# Design review: a minibinder against acetolactate synthase

The target is a Roseobacteraceae protein annotated as acetolactate synthase, and the sequence may represent a single domain of it.

Target sequence: MLALTSPALAVDVPSGQPVELQEVLVDNLGTETWLRFRFIAPRIAREWGEIGFADAEPDMVHLCETLALPYIAEYGLKGEVIVISLADRATEFGVADPDATQFFEAYRPVDNTCIWEGL

Starting minibinder, 69 residues: QPVRQILRVRLGGKRFAIILYEDNTIRVYALKPDSDDPADGEELELDPAERAEVYRAVDRLSGIPVEPQ

In silico complex, binder last:
């Protein structure tokens, strides 16, 4: 698995919540490569956050289309699936954190859009 | 059982909460449109094939190891 880190990038999303890119992972799973765009969104926290999963879904599609697709093109990344994740705090991929709230959506890129991937 | 992780995912156009416990058992709840709380949703009964699909989804989405490969 190859990690491509970038400086923390504040990005605008439809809900207006603060969102920051934590890291981008290139995850070769054998027959497919999954591109993981991991974001921090403090306001999705279970106890005090204002942003629920249904409210965050438009934000995640927006992040896929306006950040992930351009990033993939700029850096020449190759992958079949884009995973957008939001966590209310910085987390380590693959490590459980029972206190963290995390939302996940998987997409396939089609033209300049992100088509939701059924799992 | 203590909770190991809660994942909120969208599958087949519907939203679910997957609760992974420290003993690596799972429970899956279909969420209401306006609530993220599994208690407000409906727990699903899963057959063995459906359970295997959920474990695979947990692994693929979060990377958390839940079964031997």
């Amino acid at each position: 698995m190859l990690a491509l880190t970038s400086p923390a990038l504040a990005v605008d999303v439809p809900s207006g919540q603060p969102v920051e890119l934590q890291e981008v992972l290139v995850d070769n799973l054998g027959t497919e490569t999954w591109l993981r765009f991991r974001f921090i969104a403090p306001r999705i926290a279970r106890e005090w956050g204002e942003i629920g999963f249904a409210d965050a879904e438009p934000d995640m599609v927006h992040l896929c289309e306006t950040l992930a697709l351009p990033y993939i093109a700029e850096y020449g990344l190759k992958g079949e699936v884009i995973v957008i994740s939001l966590a209310d705090r910085a987390t380590e991929f693959g490590v459980a954190d029972p206190d963290a709230t995390q939302f996940f959506e998987a997409y396939r890129p089609v033209d300049n859009t992100c088509i939701w991937e059924g799992l | 059982q203590p909770v190991r992780q809660i994942l909120r995912v969208r599958l087949g156009g519907k939203r679910f909460a997957i609760i992974l416990y420290e003993d690596n058992t799972i429970r899956v709840y279909a969420l209401k449109p306006d609530s993220d709380d599994p208690a407000d949703g409906e727990e699903l009964e899963l057959d063995p094939a459906e359970r295997a699909e959920v474990y695979r989804a947990v692994d693929r989405l979060s990377g958390i190891p839940v079964e031997p490969q």

The site centres on a target strand running from T101 to A106. Around it lie a helix bearing F53, A54 and E57, a loop from F93 to P98, the strand residues W34 and R36, and the loop residues R46, W116 and L119. The starting binder pairs its first strand with the central target strand and rests the end of its helix near target W34 and R36.

All structures and binding effects described here are computed, and none is measured. Each trial modifies the best design so far, called the reference, and is compared with it.

## Trial 1: D36→L + L61→P

Our model suggests that D36→L + L61→P severely hinders recognition of the target. In the reference, binder loop residue D36 lies against target G52 and F53 and hydrogen-bonds to the F53 backbone. Binder helix residue L61 contacts target F104 and L119, while its backbone bonds to target R36.

The variant cannot be placed reliably, so its contacts are unknown. Leucine cannot make aspartate's hydrogen bond, and proline may distort the helix, but either could be responsible. The starting design remains the reference.

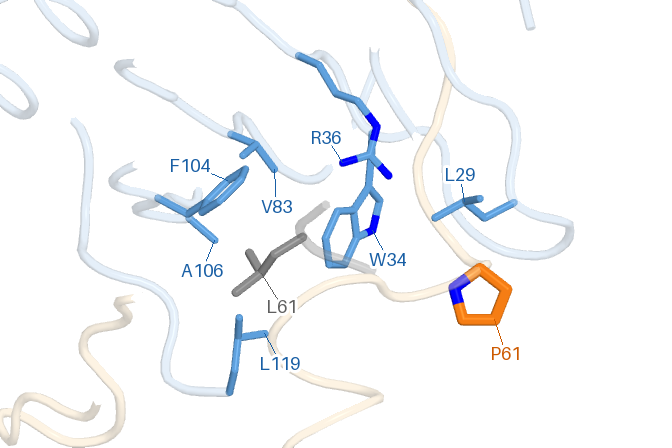
Binder L61→P, laid onto the earlier pose, with the old side chain gray, the new one orange, and target residues including R36, F104 and L119 blue. These views use one predicted model apiece and draw its polar contacts as dashes; the discussion ignores those that don't recur across predictions.

## Trial 2: P2→R

P2→R is predicted to strengthen binding to the target. Neither residue makes a lasting target contact from this loop at the binder's N-terminus. Farther along, binder R10 gains a salt bridge with target E105, so the benefit may be indirect, though the contacts do not show how. The variant becomes the reference.

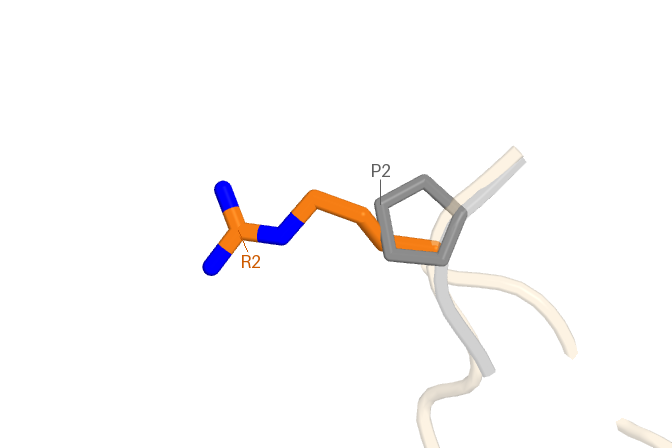
Binder P2→R, with no target residue near enough to draw.

## Trial 3: L7→Y + R10→I

For predicted binding, L7→Y + R10→I is strongly detrimental. Both positions lie in the binder's first strand. Tyrosine meets target F104 as leucine does. Isoleucine keeps R10's contact with target W116 but cannot form its salt bridges with target E57 and E105.

The binder also shifts, losing the bonds from its Q5 to target D97 and from its R8 backbone to target Q102. Lost charge pairing is a plausible cause, although the larger tyrosine may contribute. Neither substitution is kept.

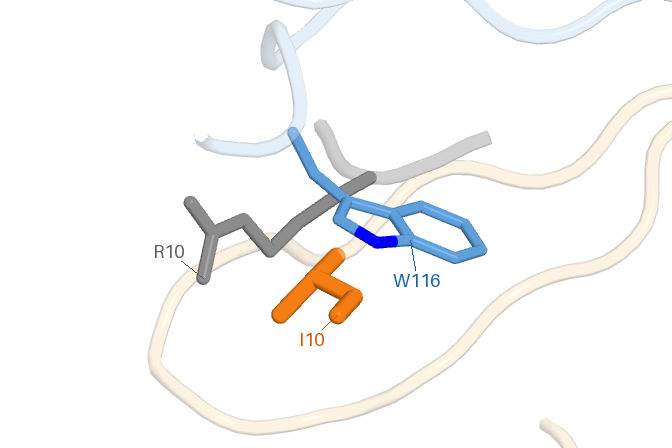
Binder R10→I beside target W116, with the old binder laid onto the new pose.

## Trial 4: R60→S + I64→L + P65→S

Here is the call for R60→S + I64→L + P65→S: predicted binding is down. In the binder helix, S60 preserves the contact with target W34 and the backbone bond to target R36. In the following loop, L64 adds target V95 to the existing G94 and A96 contacts, while S65 loses proline's marginal contact with target G94. These small differences do not explain the decline, and the reference stands.

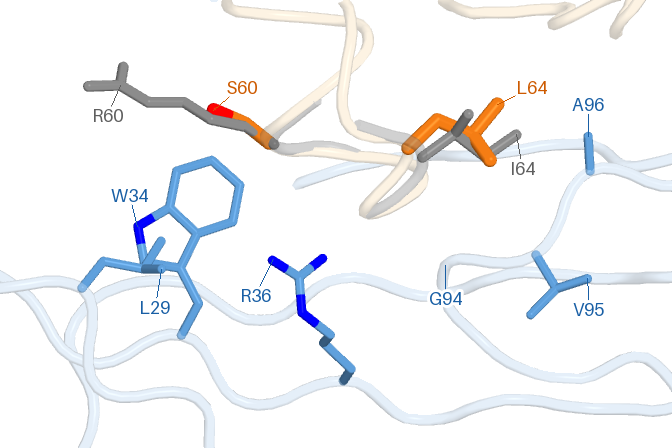
Binder I64→L and R60→S with target residues including W34, R36, G94, V95 and A96.

## Trial 5: R4→K + R8→W

The model says R4→K + R8→W greatly strengthens the interface. On the binder's first strand, K4 settles against target A96, which arginine only grazes. W8 retains the backbone bonds to target Q102 and F104 and the contacts with F53 and F103, and it also reaches target R46 and T101. Binder D36 gains a hydrogen bond to the target A54 backbone.

A broad, uncharged indole plausibly suits this aromatic patch better than arginine, though this trial alone cannot divide the credit. Both substitutions enter the reference.

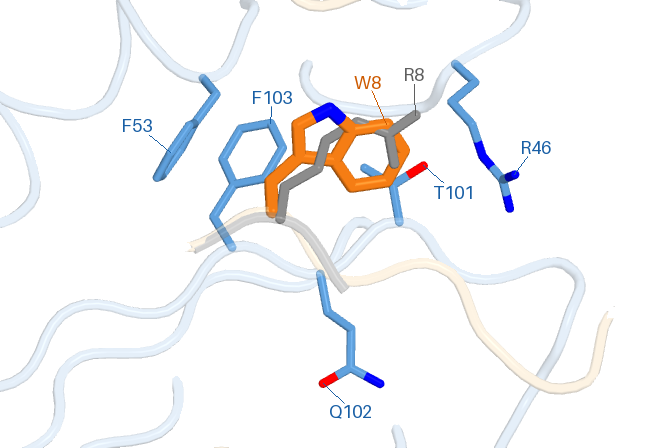
Binder R8→W among target R46, F53, T101, Q102 and F103.

## Trial 6: W8→R + A57→H

Our model suggests that W8→R + A57→H sharply impairs recognition. Binder R8 loses the contact with target T101 and the backbone bond to Q102, and it brings a positive charge near target R46. In the binder helix, H57 reaches target L119, where alanine has no lasting contact. Whatever that addition is worth, it does not rescue the pair, and both are discarded.

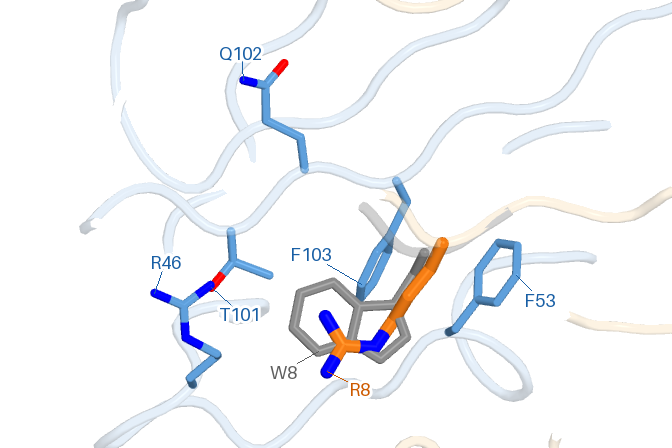
Binder W8→R with target R46, F53, T101, Q102 and F103.

## Trial 7: Q5→M + L7→M + P68→E

Q5→M + L7→M + P68→E leaves predicted binding essentially unchanged. Binder M5 gives up glutamine's hydrogen bonds to the target backbone at D97 and A100 and only brushes that region. Binder M7 takes over leucine's contact with target F104, position 68 stays free of the target, and binder I64 picks up target V95.

The glutamine bonds therefore appear dispensable, unless another substitution offsets their loss. The reference is retained.

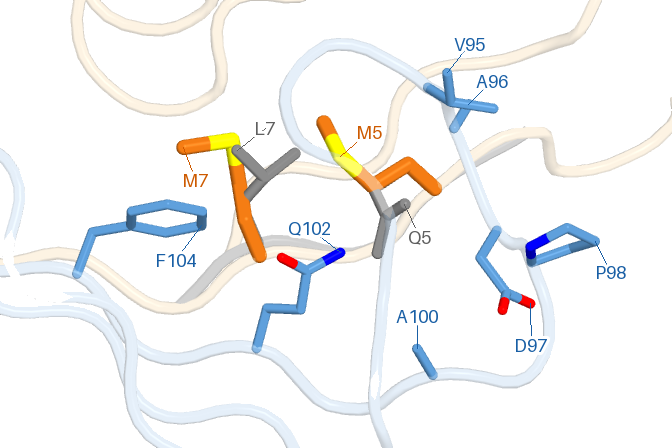
Binder Q5→M and L7→M near target residues including D97, A100, Q102 and F104.

## Trial 8: W8→R + L11→F

For modelled binding, W8→R + L11→F is highly detrimental. Binder R8 again sits near the like charge of target R46, without the T101 contact or the Q102 backbone bond. On the same binder strand, F11 keeps target L119 and adds G118. The bonds from binder Q5 to target A100 and from binder D36 to target A54 disappear.

Phenylalanine's own effect cannot be separated from that of arginine, and neither is carried forward.

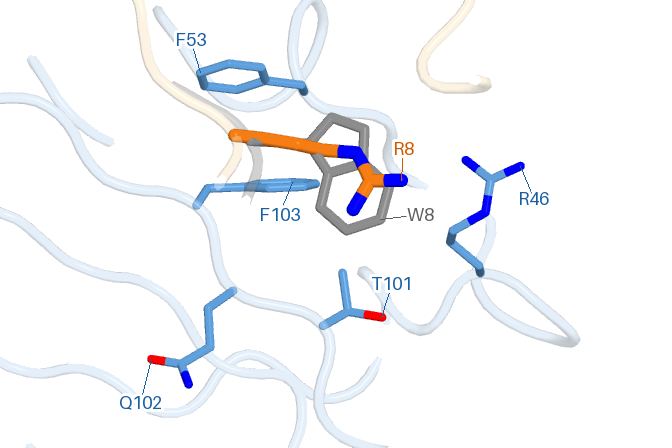
Binder W8→R facing target R46, F53 and T101 through F103.

## Trial 9: W8→R

The call for W8→R alone is that predicted binding is far down. Both backbone bonds to target Q102 and F104 survive, as do the contacts with target F53 and F103. However, packing against target T101 and R46 gives way to a close approach of like charges, and binder D36 loses its bond to target A54.

This isolates the side chain at position 8 and points to tryptophan as the main source of the gain in trial 5. Wider packing and the absence of repulsion are likely reasons. The reference keeps W8.

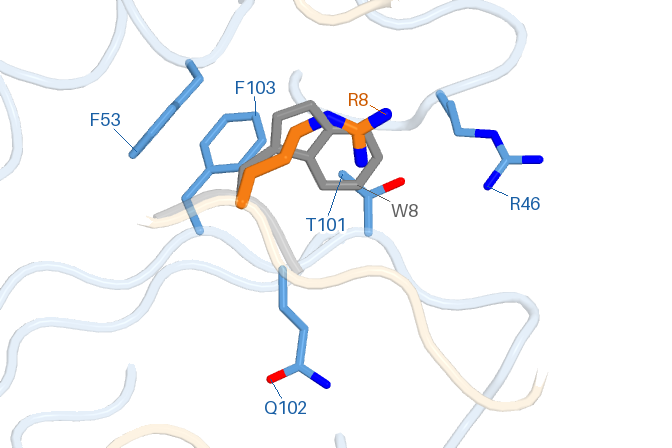
Binder W8→R beside target F53, F103, R46, T101 and Q102.

## Trial 10: I64→S

The model says I64→S weakens the interface. Isoleucine in this binder loop rests on target G94 and A96, whereas the small, polar serine only skims them. Binder Q5 now lies against target A96 and loses its bonds to D97 and A100. Since trial 7 tolerates losing those bonds, reduced nonpolar contact is the likelier explanation. I64 stays.

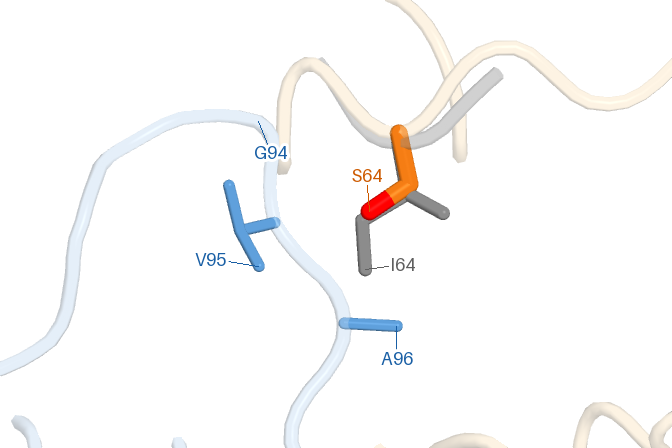
Binder I64→S beside target G94, V95 and A96.

## Trial 11: V9→W

Our model suggests that V9→W greatly hinders recognition. Both side chains contact target F104 from the binder's first strand. Binder L11 gains target G118, but the bonds from binder Q5 to target A100 and from binder D36 to target A54 are lost.

Tryptophan finds no new partner here, and its bulk may disturb how the strand sits. Adjacent strand side chains point in opposite directions, so positions 8 and 9 need not share a preference. V9 is retained.

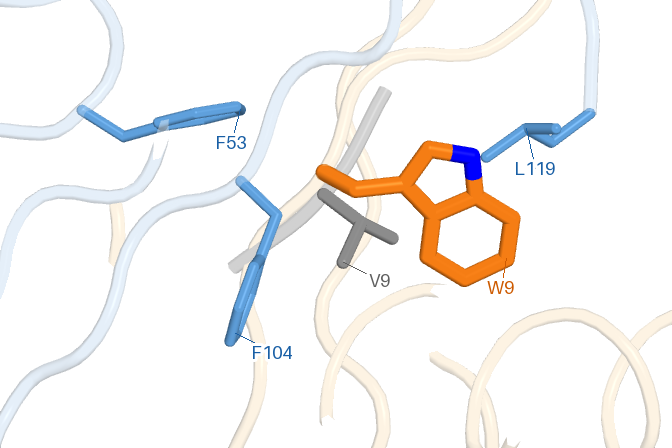
Binder V9→W with target F53, F104 and L119.

## Trial 12: Q5→M + W8→R + R60→L

Q5→M + W8→R + R60→L is expected to weaken binding substantially. Binder M5 trades glutamine's hydrogen bonds for contacts with target A96 and F104. Binder L60 loses a salt bridge with target E32 but still engages W34 and R36. Binder R8 again approaches target R46 and loses T101.

W8→R alone produces a large decline, so this result says little about the other substitutions. The reference is unchanged.

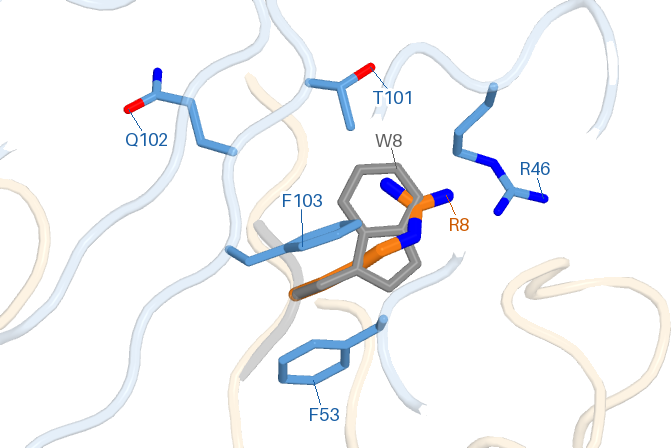
Binder W8→R amid target R46, F53, T101, Q102 and F103.

## Trial 13: I6→Q + D36→E + L61→I

For predicted binding, I6→Q + D36→E + L61→I is strongly detrimental. Binder strand residue Q6 gains contact with target R46. Binder E36 still lies against target G52 and F53 but loses the bonds to the F53 and A54 backbone. Binder I61 keeps target F104 and loses L119, while its neighbour S62 loses the backbone bond to target G94.

Glutamate's extra length and isoleucine's different branching may each spoil a close fit, although neither is tested alone. None is kept.

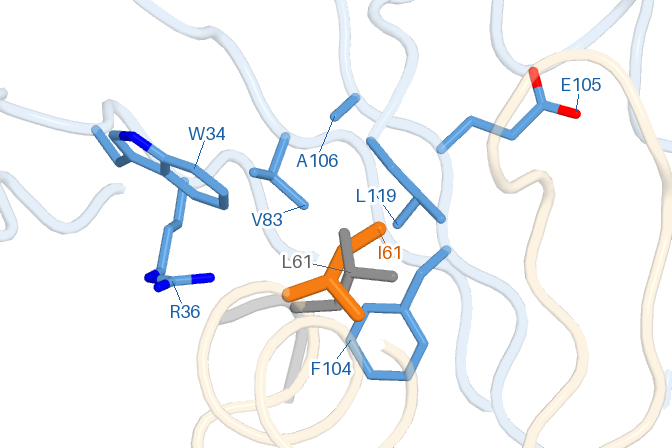
Binder L61→I among target residues including W34, R36, F104 and L119.

## Trial 14: S62→Y + G63→D

Here is the call for S62→Y + G63→D: computed binding is steeply down. At the end of the binder helix, Y62 contacts target V95, A96, Q102 and F104 and hydrogen-bonds to V95 and Q102. Binder D63 meets target F93.

Against these gains, target G94 loses both its backbone bond with binder position 62 and its contact with binder I64, and binder V9 leaves target F104. Added bulk or the loss of glycine's flexibility may disrupt this turn. Both substitutions are dropped.

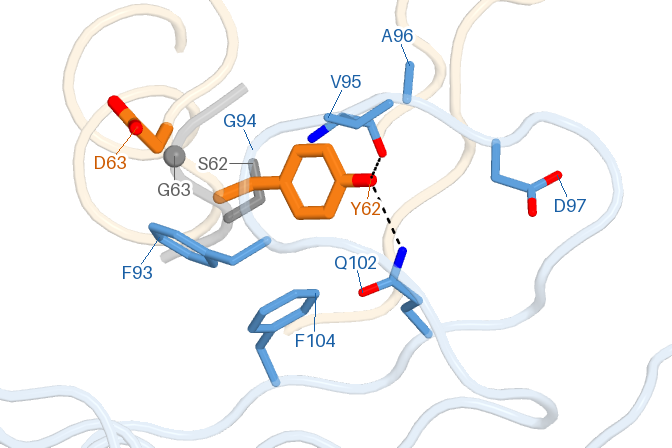
Binder S62→Y and G63→D beside target F93 through D97, Q102 and F104.

## Trial 15: Q5→M + L7→M + R60→L

The model says Q5→M + L7→M + R60→L strengthens the interface. The methionines behave as in trial 7. Binder L60 gives up the salt bridge with target E32 while keeping the W34 contact and the backbone bond to R36. Contacts from binder W8 to target R46 and from binder S62 to target F104 also lapse.

The contacts alone do not explain the gain. Comparison with trial 7 points toward L60, whose nonpolar side chain may suit target W34, but that trial also changes binder position 68. All three substitutions enter the reference.

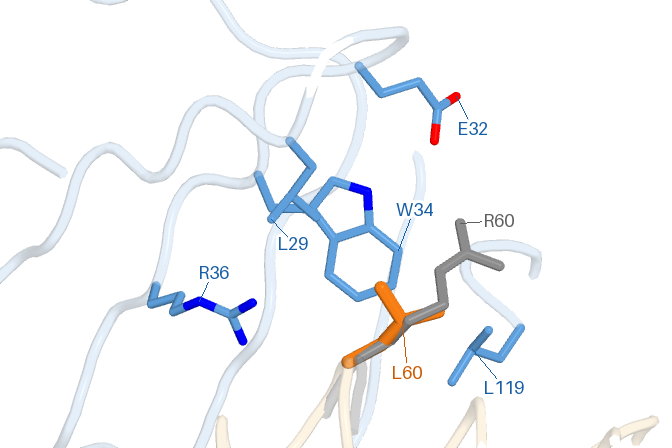
Binder R60→L with target L29, E32, W34, R36 and L119.

## Trial 16: W8→R

Our model suggests that W8→R severely hinders recognition in this reference too. Here the binder slides: R8 leaves target T101 and F103, touches W116 and forms salt bridges with E57 and E105. Binder K4 and I6 take over backbone pairing with target Q102.

Meanwhile, binder R10 loses its salt bridge with target E57, V9 leaves target F104, and K4 leaves target A96. The new charge pairs apparently do not repay these losses. W8 remains.

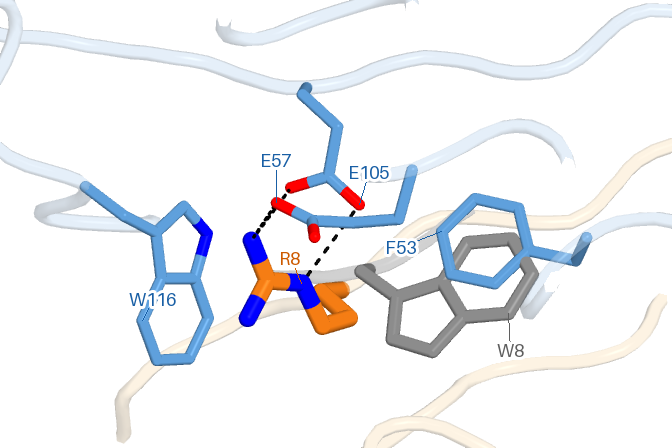
Binder W8→R with target F53, E57, E105 and W116, the old binder laid onto the new pose.

## Trial 17: E22→D

E22→D is predicted to leave binding about the same. It shortens a binder loop side chain while preserving its charge, and neither version holds a contact with the target. The reference keeps E22.

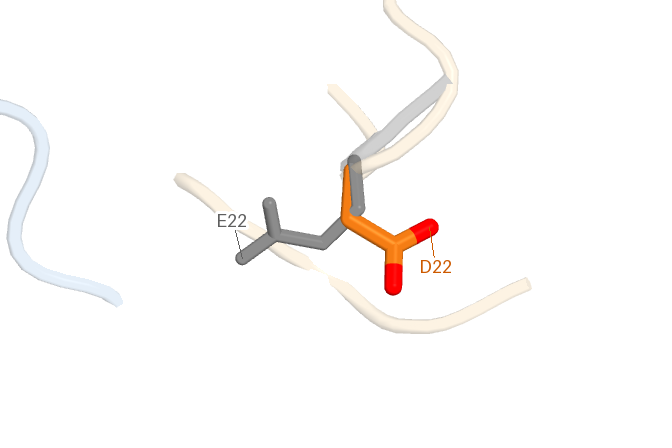
Binder E22→D, with no target residue within drawing range.

## Trial 18: K4→T + W8→R + D36→N

For predicted binding, K4→T + W8→R + D36→N is roughly neutral. The binder shifts, and R8 again pairs with target E57 and E105. Binder T4 contacts target P98, T4 and I6 make backbone bonds with target Q102, and the binder V3 backbone bonds to target T101. Binder N36 exchanges aspartate's contacts for a hydrogen bond to target E57. Binder V9 loses target F104, and R10 loses its salt bridge with target E57.

Comparison with trial 16 suggests that T4, N36 or both compensate for losing tryptophan by supporting the shifted arrangement. With no net gain, the reference stands.

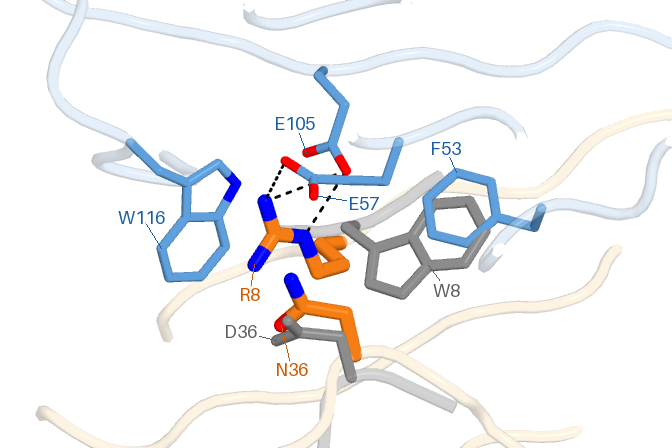
Binder W8→R and D36→N with target F53, E57, E105 and W116, the old binder laid onto the new pose.

## Trial 19: P68→E

The call for P68→E is that predicted binding is flat. Neither residue engages the target from the binder's C-terminal loop. This makes it less likely that E68 hides a benefit from the methionines in trial 7, and so supports L60 as the source of the gain in trial 15. P68 is kept.

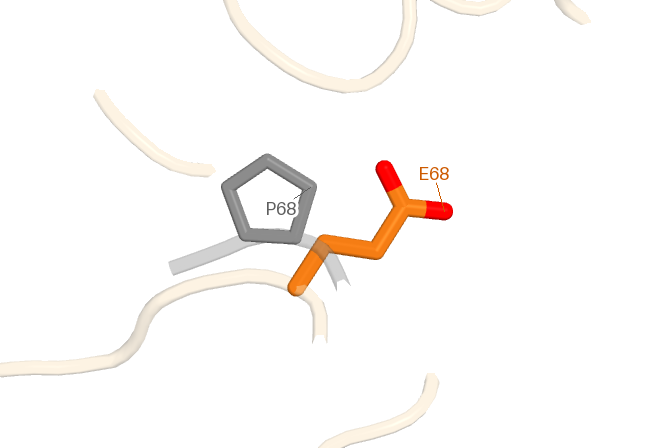
Binder P68→E, with no target residue close enough to show.

## The best design and what the predictions favor

The best design comes from trial 15 and carries P2→R + R4→K + Q5→M + L7→M + R8→W + R60→L. Its interface is modelled with confidence, and its predicted binding is far better than that of the starting design.

Final sequence: QRVKMIMWVRLGGKRFAIILYEDNTIRVYALKPDSDDPADGEELELDPAERAEVYRAVDLLSGIPVEPQ

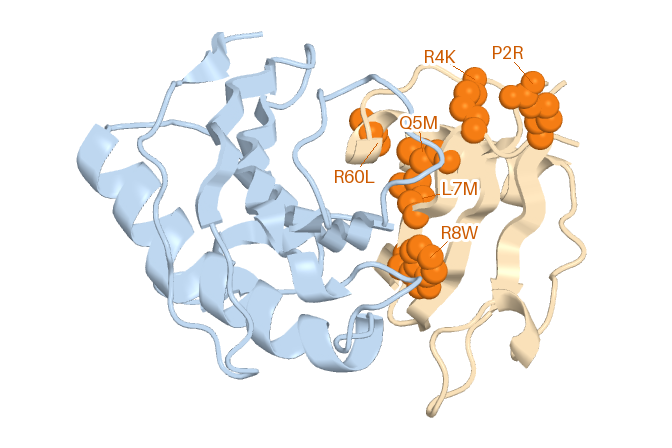
The whole final complex, with the target pale blue, the binder pale orange, and side chains that differ from the start as orange spheres.

The predictions favor a binder strand paired with the target backbone at Q102 and F104. The clearest preference is for tryptophan at binder position 8, against target F53, T101 and F103. Beside it, target F104 accepts leucine or methionine at position 7 and prefers compact valine to tryptophan at 9. Arginine at 10 complements target E57 and E105. Arginine at 2 also helps, without a direct contact.

Around that strand, the favored binder places nonpolar L60 on target W34, L61 on target F104 and L119, and I64 on the target's G94 to A96 loop. It keeps the short D36 for bonding to the target backbone at F53 and A54, and small residues at 62 and 63 near target G94. Of these, only I64 is tested alone.

The predictions argue against bulk at binder position 9, serine at 64, and arginine at 8, which breaks even only in a shifted pose alongside T4 and N36. Combined substitutions also warn against removing the charge at 10, enlarging 62 and 63, or making even conservative changes at 36 and 61.